Engineer: The target is a lipid/polyisoprenoid-binding YceI-like domain-containing protein from unclassified Halieaceae, and the site lies mostly on its helices.

Target sequence: MPISIRSLTCVALLLVTQATLADWRLTGASKVGYVSIKNNAIAEHNYFSGVTGSLNKKGQLKVSIDLSTVETQVDIRNQRMRDLFFEVMQYPEAVVTAQLDMQELAQVESGAPLELVKPFTLSLHGIESTGEAHLRIVSVGGRAWVSTVRPILISAADFGLEGGVAALRKIAGLEAIAAVVPVSVNLKLVKK

Starting minibinder, 64 residues: MKTKDEIAYEVARILMKNPDISKKKMGKIAKKLLKENGYKPSNKELKKFLEKYELESFWEGIED

Predicted structure:
Amino acid sequence: MPISIRSLTCVALLLVTQATLADWRLTGASKVGYVSIKNNAIAEHNYFSGVTGSLNKKGQLKVSIDLSTVETQVDIRNQRMRDLFFEVMQYPEAVVTAQLDMQELAQVESGAPLELVKPFTLSLHGIESTGEAHLRIVSVGGRAWVSTVRPILISAADFGLEGGVAALRKIAGLEAIAAVVPVSVNLKLVKK
Amino acid sequence: MKTKDEIAYEVARILMKNPDISKKKMGKIAKKLLKENGYKPSNKELKKFLEKYELESFWEGIED
């Protein structure tokens, strides 16, 4: 007996769905910011401007952060962050991935405002770790904005960066630098 | 022969690779690197070097 028509149809549908295109892409208006806290009392704003990524038809969100774009408002500190702390020659990017389910993706497509809590995977400094993001997504006219409702908390120790934090503390003559870092995310996407 | 820019970079690099080195020892390392590369700074000149490159916390180790 030949293979049934339904069996061949299922195989063909699976092959078609594997050839998906990115449905949304990040624009250059996207930024990732973090707060450094010194001596338990002094907060400074820092950011990365090289933020790219996509949200595809399968709900796969990928955000790539070019770590060489770090801005701390002090040129020599930016150099030390790039070359010595992040070691961008070996680890040029931080990469975040998350999965929206089909209902969430449909809400993005419809333009209905969406607030959600999503697990994510962060690859930073050659190490992967997981976290949770509280996000708000709004879309209008083929544009979408994604923002953190509250900061994402990142531990330097989870990525083997605790020694680098200690060294930066000594260079700056500080008693303390917080090894847990609040991160804010503001992404702008356009529909392809 | 390293320039002052290259020496300052190397001082920071040494601490980043060895975070447990004391600030006092890092000041001595900075002075040693300057001498090894043909500089003979006075204490005033060494302090200015450290300040220029945001390494002034390492001054503590210079007064031996």

How do they meet?

Analyst: The binder lies across two stretches of the target, roughly Ile76 to Glu87 and Gly163 to Gly173, where hydrophobic side chains sit among charged ones. None of these binders has been made or tested; the structures and binding effects are all predictions.

Engineer: Say we change the binder's alanine 12 to glutamate. Gain, loss, or no real change in binding?

Analyst: A large predicted loss. Ala12, in helix 1, rests against the target's Arg80. Glutamate might seem a natural partner for arginine, but the variant has no reliable placement on the target. The spot may be too tight for a longer, charged side chain.

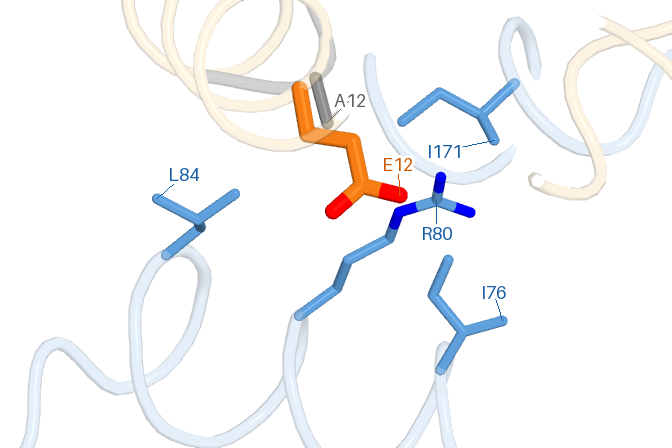
Alanine 12 to glutamate, overlaid on the earlier pose, with the old side chain gray, the new one orange, and target Ile76, Arg80, Leu84 and Ile171 blue. These views use one predicted model apiece and draw its polar contacts as dashes; the text goes by what most predictions agree on, which may be fewer bonds.

Engineer: Which direction does binding move with methionine 16 to leucine?

Analyst: Sharply downward, in the prediction. Met16, also in helix 1, fits into a hydrophobic patch formed by target Leu84, Phe85, Gly164, Ala167 and Leu168. With leucine, the docking becomes uncertain. Leucine is hydrophobic too, so its shorter, branched shape is the likely problem.

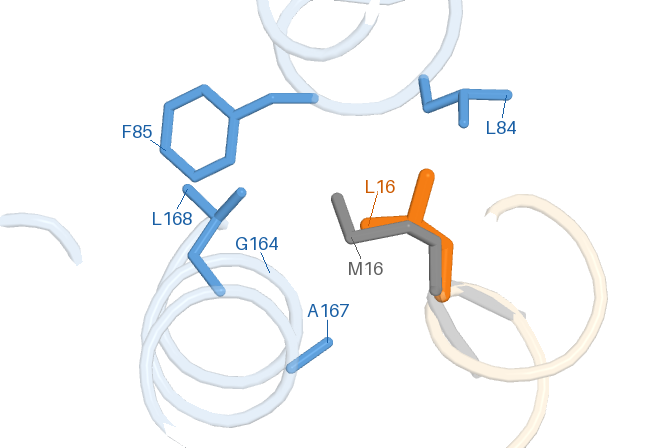
Methionine 16 to leucine, overlaid on the earlier pose, with target Leu84, Phe85, Gly164, Ala167 and Leu168.

Engineer: True or false: serine 57 to glutamate would boost the binder's affinity for the target.

Analyst: False; predicted affinity falls steeply. Ser57, in helix 4, hydrogen-bonds to the backbone of target Lys170 and Ile171. The variant finds no convincing fit, perhaps because glutamate is larger and cannot donate a hydrogen bond as serine's hydroxyl can.

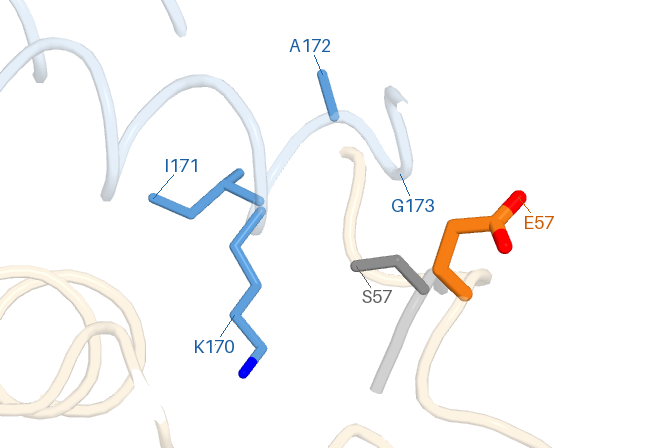
Serine 57 to glutamate, beside target Lys170, Ile171, Ala172 and Gly173.

Engineer: Suppose we change arginine 13 to isoleucine. Gain, loss, or no real change?

Analyst: A heavy computed loss. Arg13, in helix 1, lies against target Leu84, and with isoleucine the binder's position is in doubt. Arginine's long, flexible stem may reach that leucine in a way a short, branched side chain cannot.

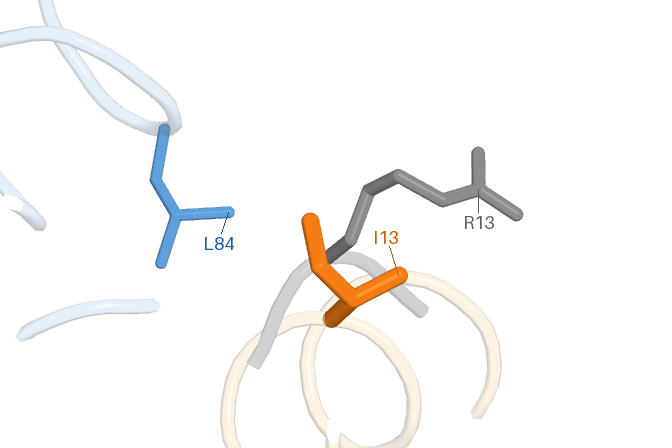
Arginine 13 to isoleucine, beside target Leu84.

Engineer: Which way does binding go with leucine 15 to isoleucine?

Analyst: Downward, as modelled. From helix 1, Leu15 contacts target Ala167, Lys170 and Ile171. Isoleucine gives no dependable bound arrangement. The two are the same size, so moving the branch nearer the backbone may disturb the packing or the helix.

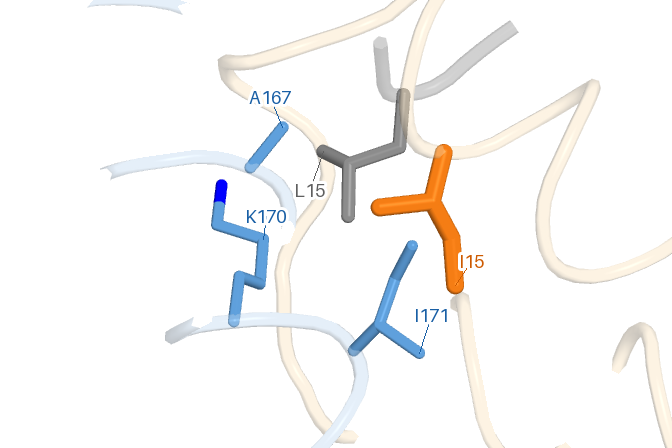
Leucine 15 to isoleucine, with target Ala167, Lys170 and Ile171.

Engineer: True or false: phenylalanine 58 to tryptophan would raise affinity.

Analyst: False; expected affinity goes down. Phe58, in helix 4, leans on target Ile171. The tryptophan variant cannot be placed with confidence, possibly because its double ring is too bulky there.

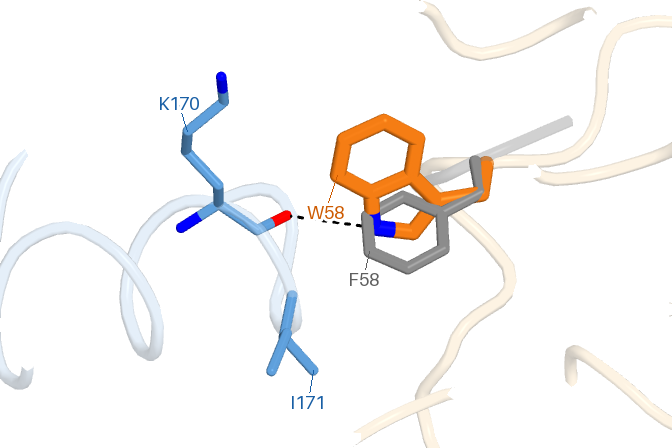
Phenylalanine 58 to tryptophan, near target Lys170 and Ile171.

Engineer: Say we change serine 57 to isoleucine. Gain, loss, or neither?

Analyst: A large loss is predicted, with no clear binding position. Isoleucine has no hydroxyl to continue serine's hydrogen bonds to the target backbone, and hydrophobic bulk appears to be no substitute.

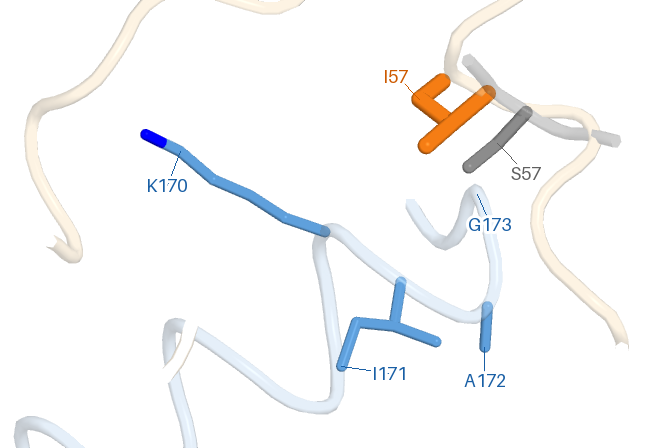
Serine 57 to isoleucine, beside target Lys170 through Gly173.

Engineer: Which direction does binding move with isoleucine 21 to leucine?

Analyst: Upward, by prediction, so this replaces the starting sequence as the best design so far. Residue 21 sits in the binder's loop after helix 1, and its backbone hydrogen-bonds to target Lys170 both before and after. The contacts don't explain the gain.

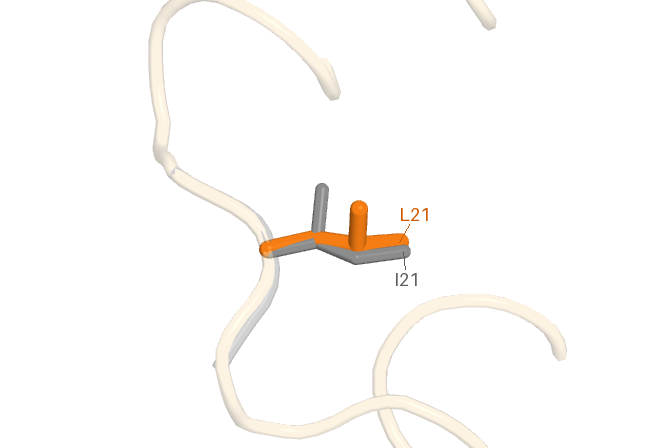
Isoleucine 21 to leucine, with no target residue near enough to be drawn.

Engineer: True or false: with Leu21 in place, serine 57 to isoleucine would boost affinity.

Analyst: False; computed affinity drops a long way. Serine's bonds to the backbone of target Lys170 and Ile171 again give way to an uncertain fit. The loop change does not seem to compensate.

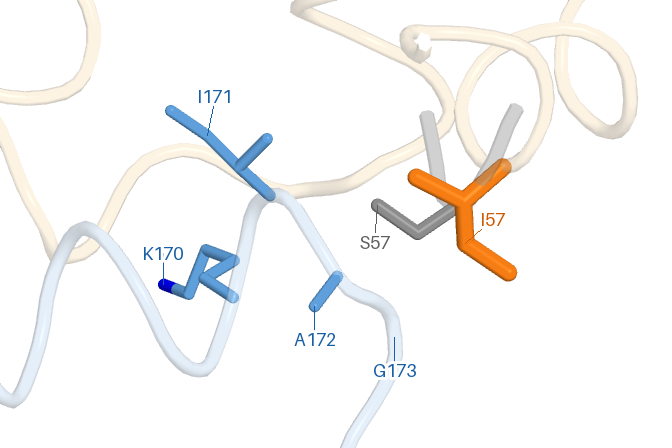
Serine 57 to isoleucine, with target Lys170, Ile171, Ala172 and Gly173.

Engineer: Suppose the next trial changes lysine 23 to glutamate. Gain, loss, or no real change?

Analyst: A predicted gain, and Glu23 joins Leu21 in the best design so far. Going into this trial, the binder's Lys23, in helix 2, only grazes target Lys170, whereas glutamate settles against it. Replacing a like charge with an opposite one plausibly helps, although no salt bridge is evident.

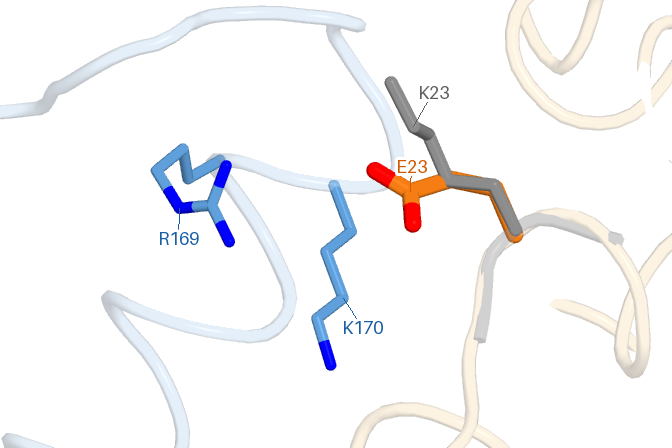
Lysine 23 to glutamate, near target Arg169 and Lys170.

Engineer: Where does binding move with arginine 13 to histidine?

Analyst: Downward, in the prediction. Histidine touches target Leu84 as arginine does, so the contacts leave the loss unexplained. Taken with the isoleucine result, it suggests that arginine's length or positive charge matters.

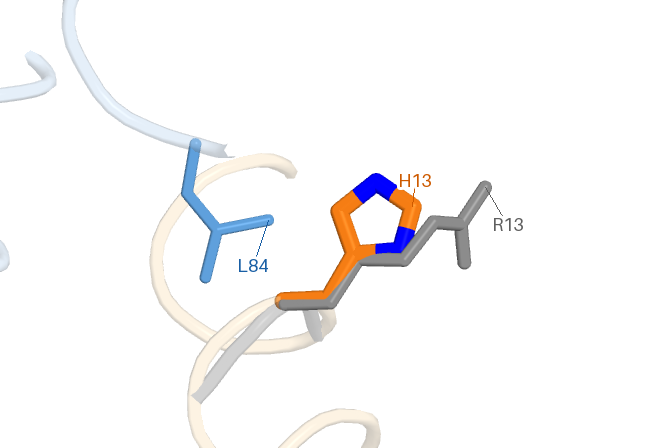
Arginine 13 to histidine, beside target Leu84.

Engineer: True or false: tyrosine 53 to lysine would strengthen binding.

Analyst: False; modelled binding is far weaker. Tyr53, in helix 3, presses against target Ile76, while its backbone hydrogen-bonds to target Arg80. With lysine, no trustworthy complex emerges. A flexible, charged chain probably covers Ile76 less well than an aromatic ring.

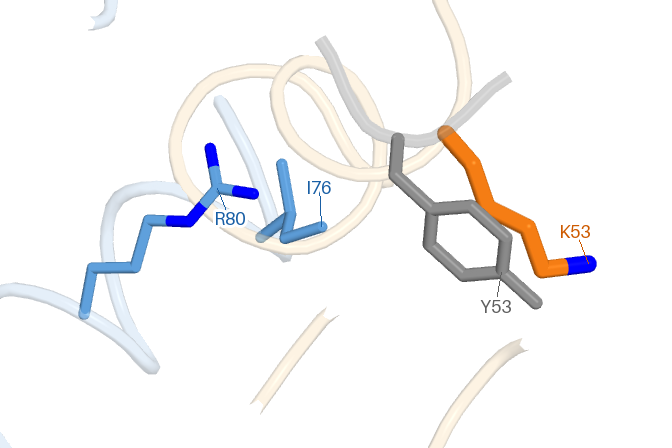
Tyrosine 53 to lysine, overlaid on the earlier pose, with target Ile76 and Arg80.

Engineer: Say we change serine 57 to isoleucine in the binder carrying both Leu21 and Glu23. Gain, loss, or neither?

Analyst: Once more, a large predicted loss. The hydroxyl that holds the target backbone is gone, and the placement is unreliable. Along with the glutamate trial at this position, that points to a need for a small hydrogen-bond donor.

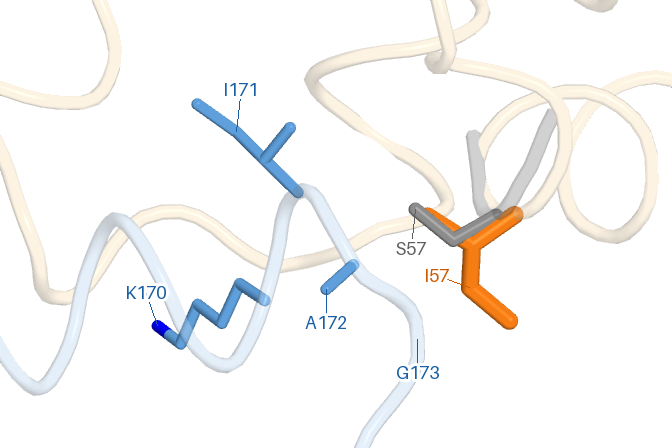
Serine 57 to isoleucine, alongside the target stretch from Lys170 to Gly173.

Engineer: Which direction does binding move with methionine 16 to phenylalanine?

Analyst: Upward, as computed, and Phe16 is carried forward. Just before this change, Met16 contacts target Leu84, Ala167 and Leu168. Phenylalanine keeps those, recovers the starting design's contacts with target Phe85 and Gly164, and adds Ile171. A broad, flat ring seems to fill this hydrophobic patch better than methionine, while leucine may lack the reach of either.

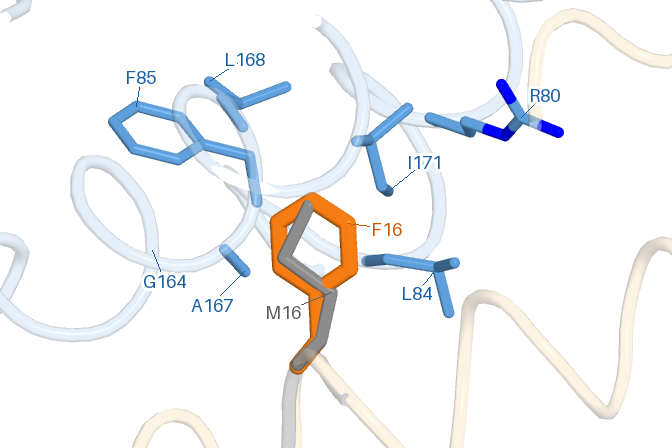
Methionine 16 to phenylalanine, among target Arg80, Leu84, Phe85, Gly164, Ala167, Leu168 and Ile171.

Engineer: True or false: tyrosine 53 to glutamate would improve affinity.

Analyst: False; predicted affinity plunges. The ring that covers target Ile76 is removed, and the binder has no well-defined position, even though target Arg80 offers an opposite charge nearby. Since both lysine and glutamate fare badly, lost packing is a likelier cause than the sign of the charge.

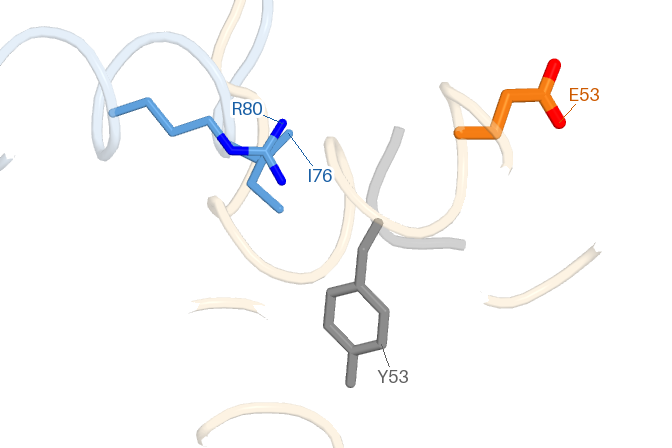
Tyrosine 53 to glutamate, overlaid on the earlier pose, with target Ile76 and Arg80.

Engineer: Suppose we change lysine 17 to phenylalanine. Gain, loss, or no real change?

Analyst: A predicted loss. Lys17, in helix 1, forms a salt bridge with target Glu87, whereas phenylalanine only brushes target Leu84 and Glu87. The binder's Phe16 picks up a contact with target Arg80, but that apparently does not repay the lost charge pair.

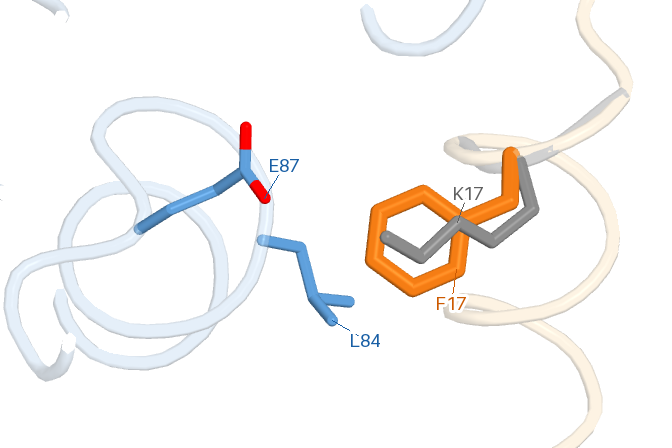
Lysine 17 to phenylalanine, near target Leu84 and Glu87.

Engineer: Which design is best overall?

Analyst: The one combining isoleucine 21 to leucine, lysine 23 to glutamate and methionine 16 to phenylalanine. It is predicted to bind far better than the starting design, with a confidently modelled interface.

Final sequence: MKTKDEIAYEVARILFKNPDLSEKKMGKIAKKLLKENGYKPSNKELKKFLEKYELESFWEGIED

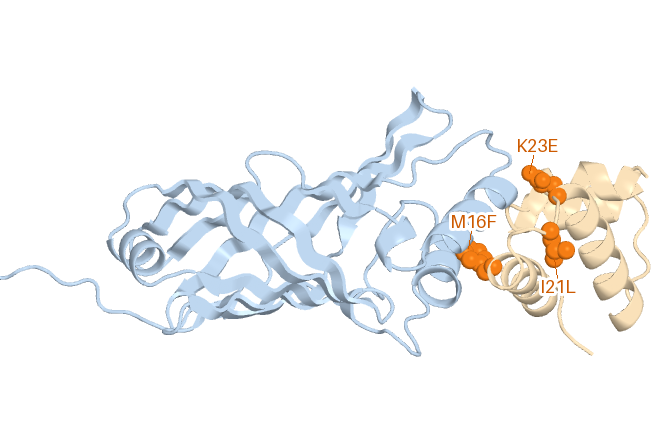
The whole final complex, with the target pale blue, the binder pale orange, and side chains that differ from the start as orange spheres.

Engineer: So what does this target want from a binder?

Analyst: The predictions favor closely fitted hydrophobic packing. On the binder, that means an aromatic ring at 16 for the patch around target Leu84, Phe85 and Leu168, tyrosine at 53 over target Ile76, and leucine at 15 and phenylalanine at 58 against target Ile171. They favor small side chains at binder positions 12 and 57: alanine against target Arg80, and serine bonding to the target backbone. Among charged residues, they prefer Lys17 paired with target Glu87, Glu23 beside target Lys170, and Arg13 along target Leu84. Leucine is preferred at loop position 21, for reasons the contacts don't reveal.

The predictions argue against putting glutamate at binder position 12, enlarging Ser57, shortening Arg13, replacing Tyr53 with either charge, or trading the salt bridge at 17 for a ring. Even the conservative choices of isoleucine at 15, leucine at 16 and tryptophan at 58 are disfavored, so a hydrophobic side chain here appears to need a matching shape as well.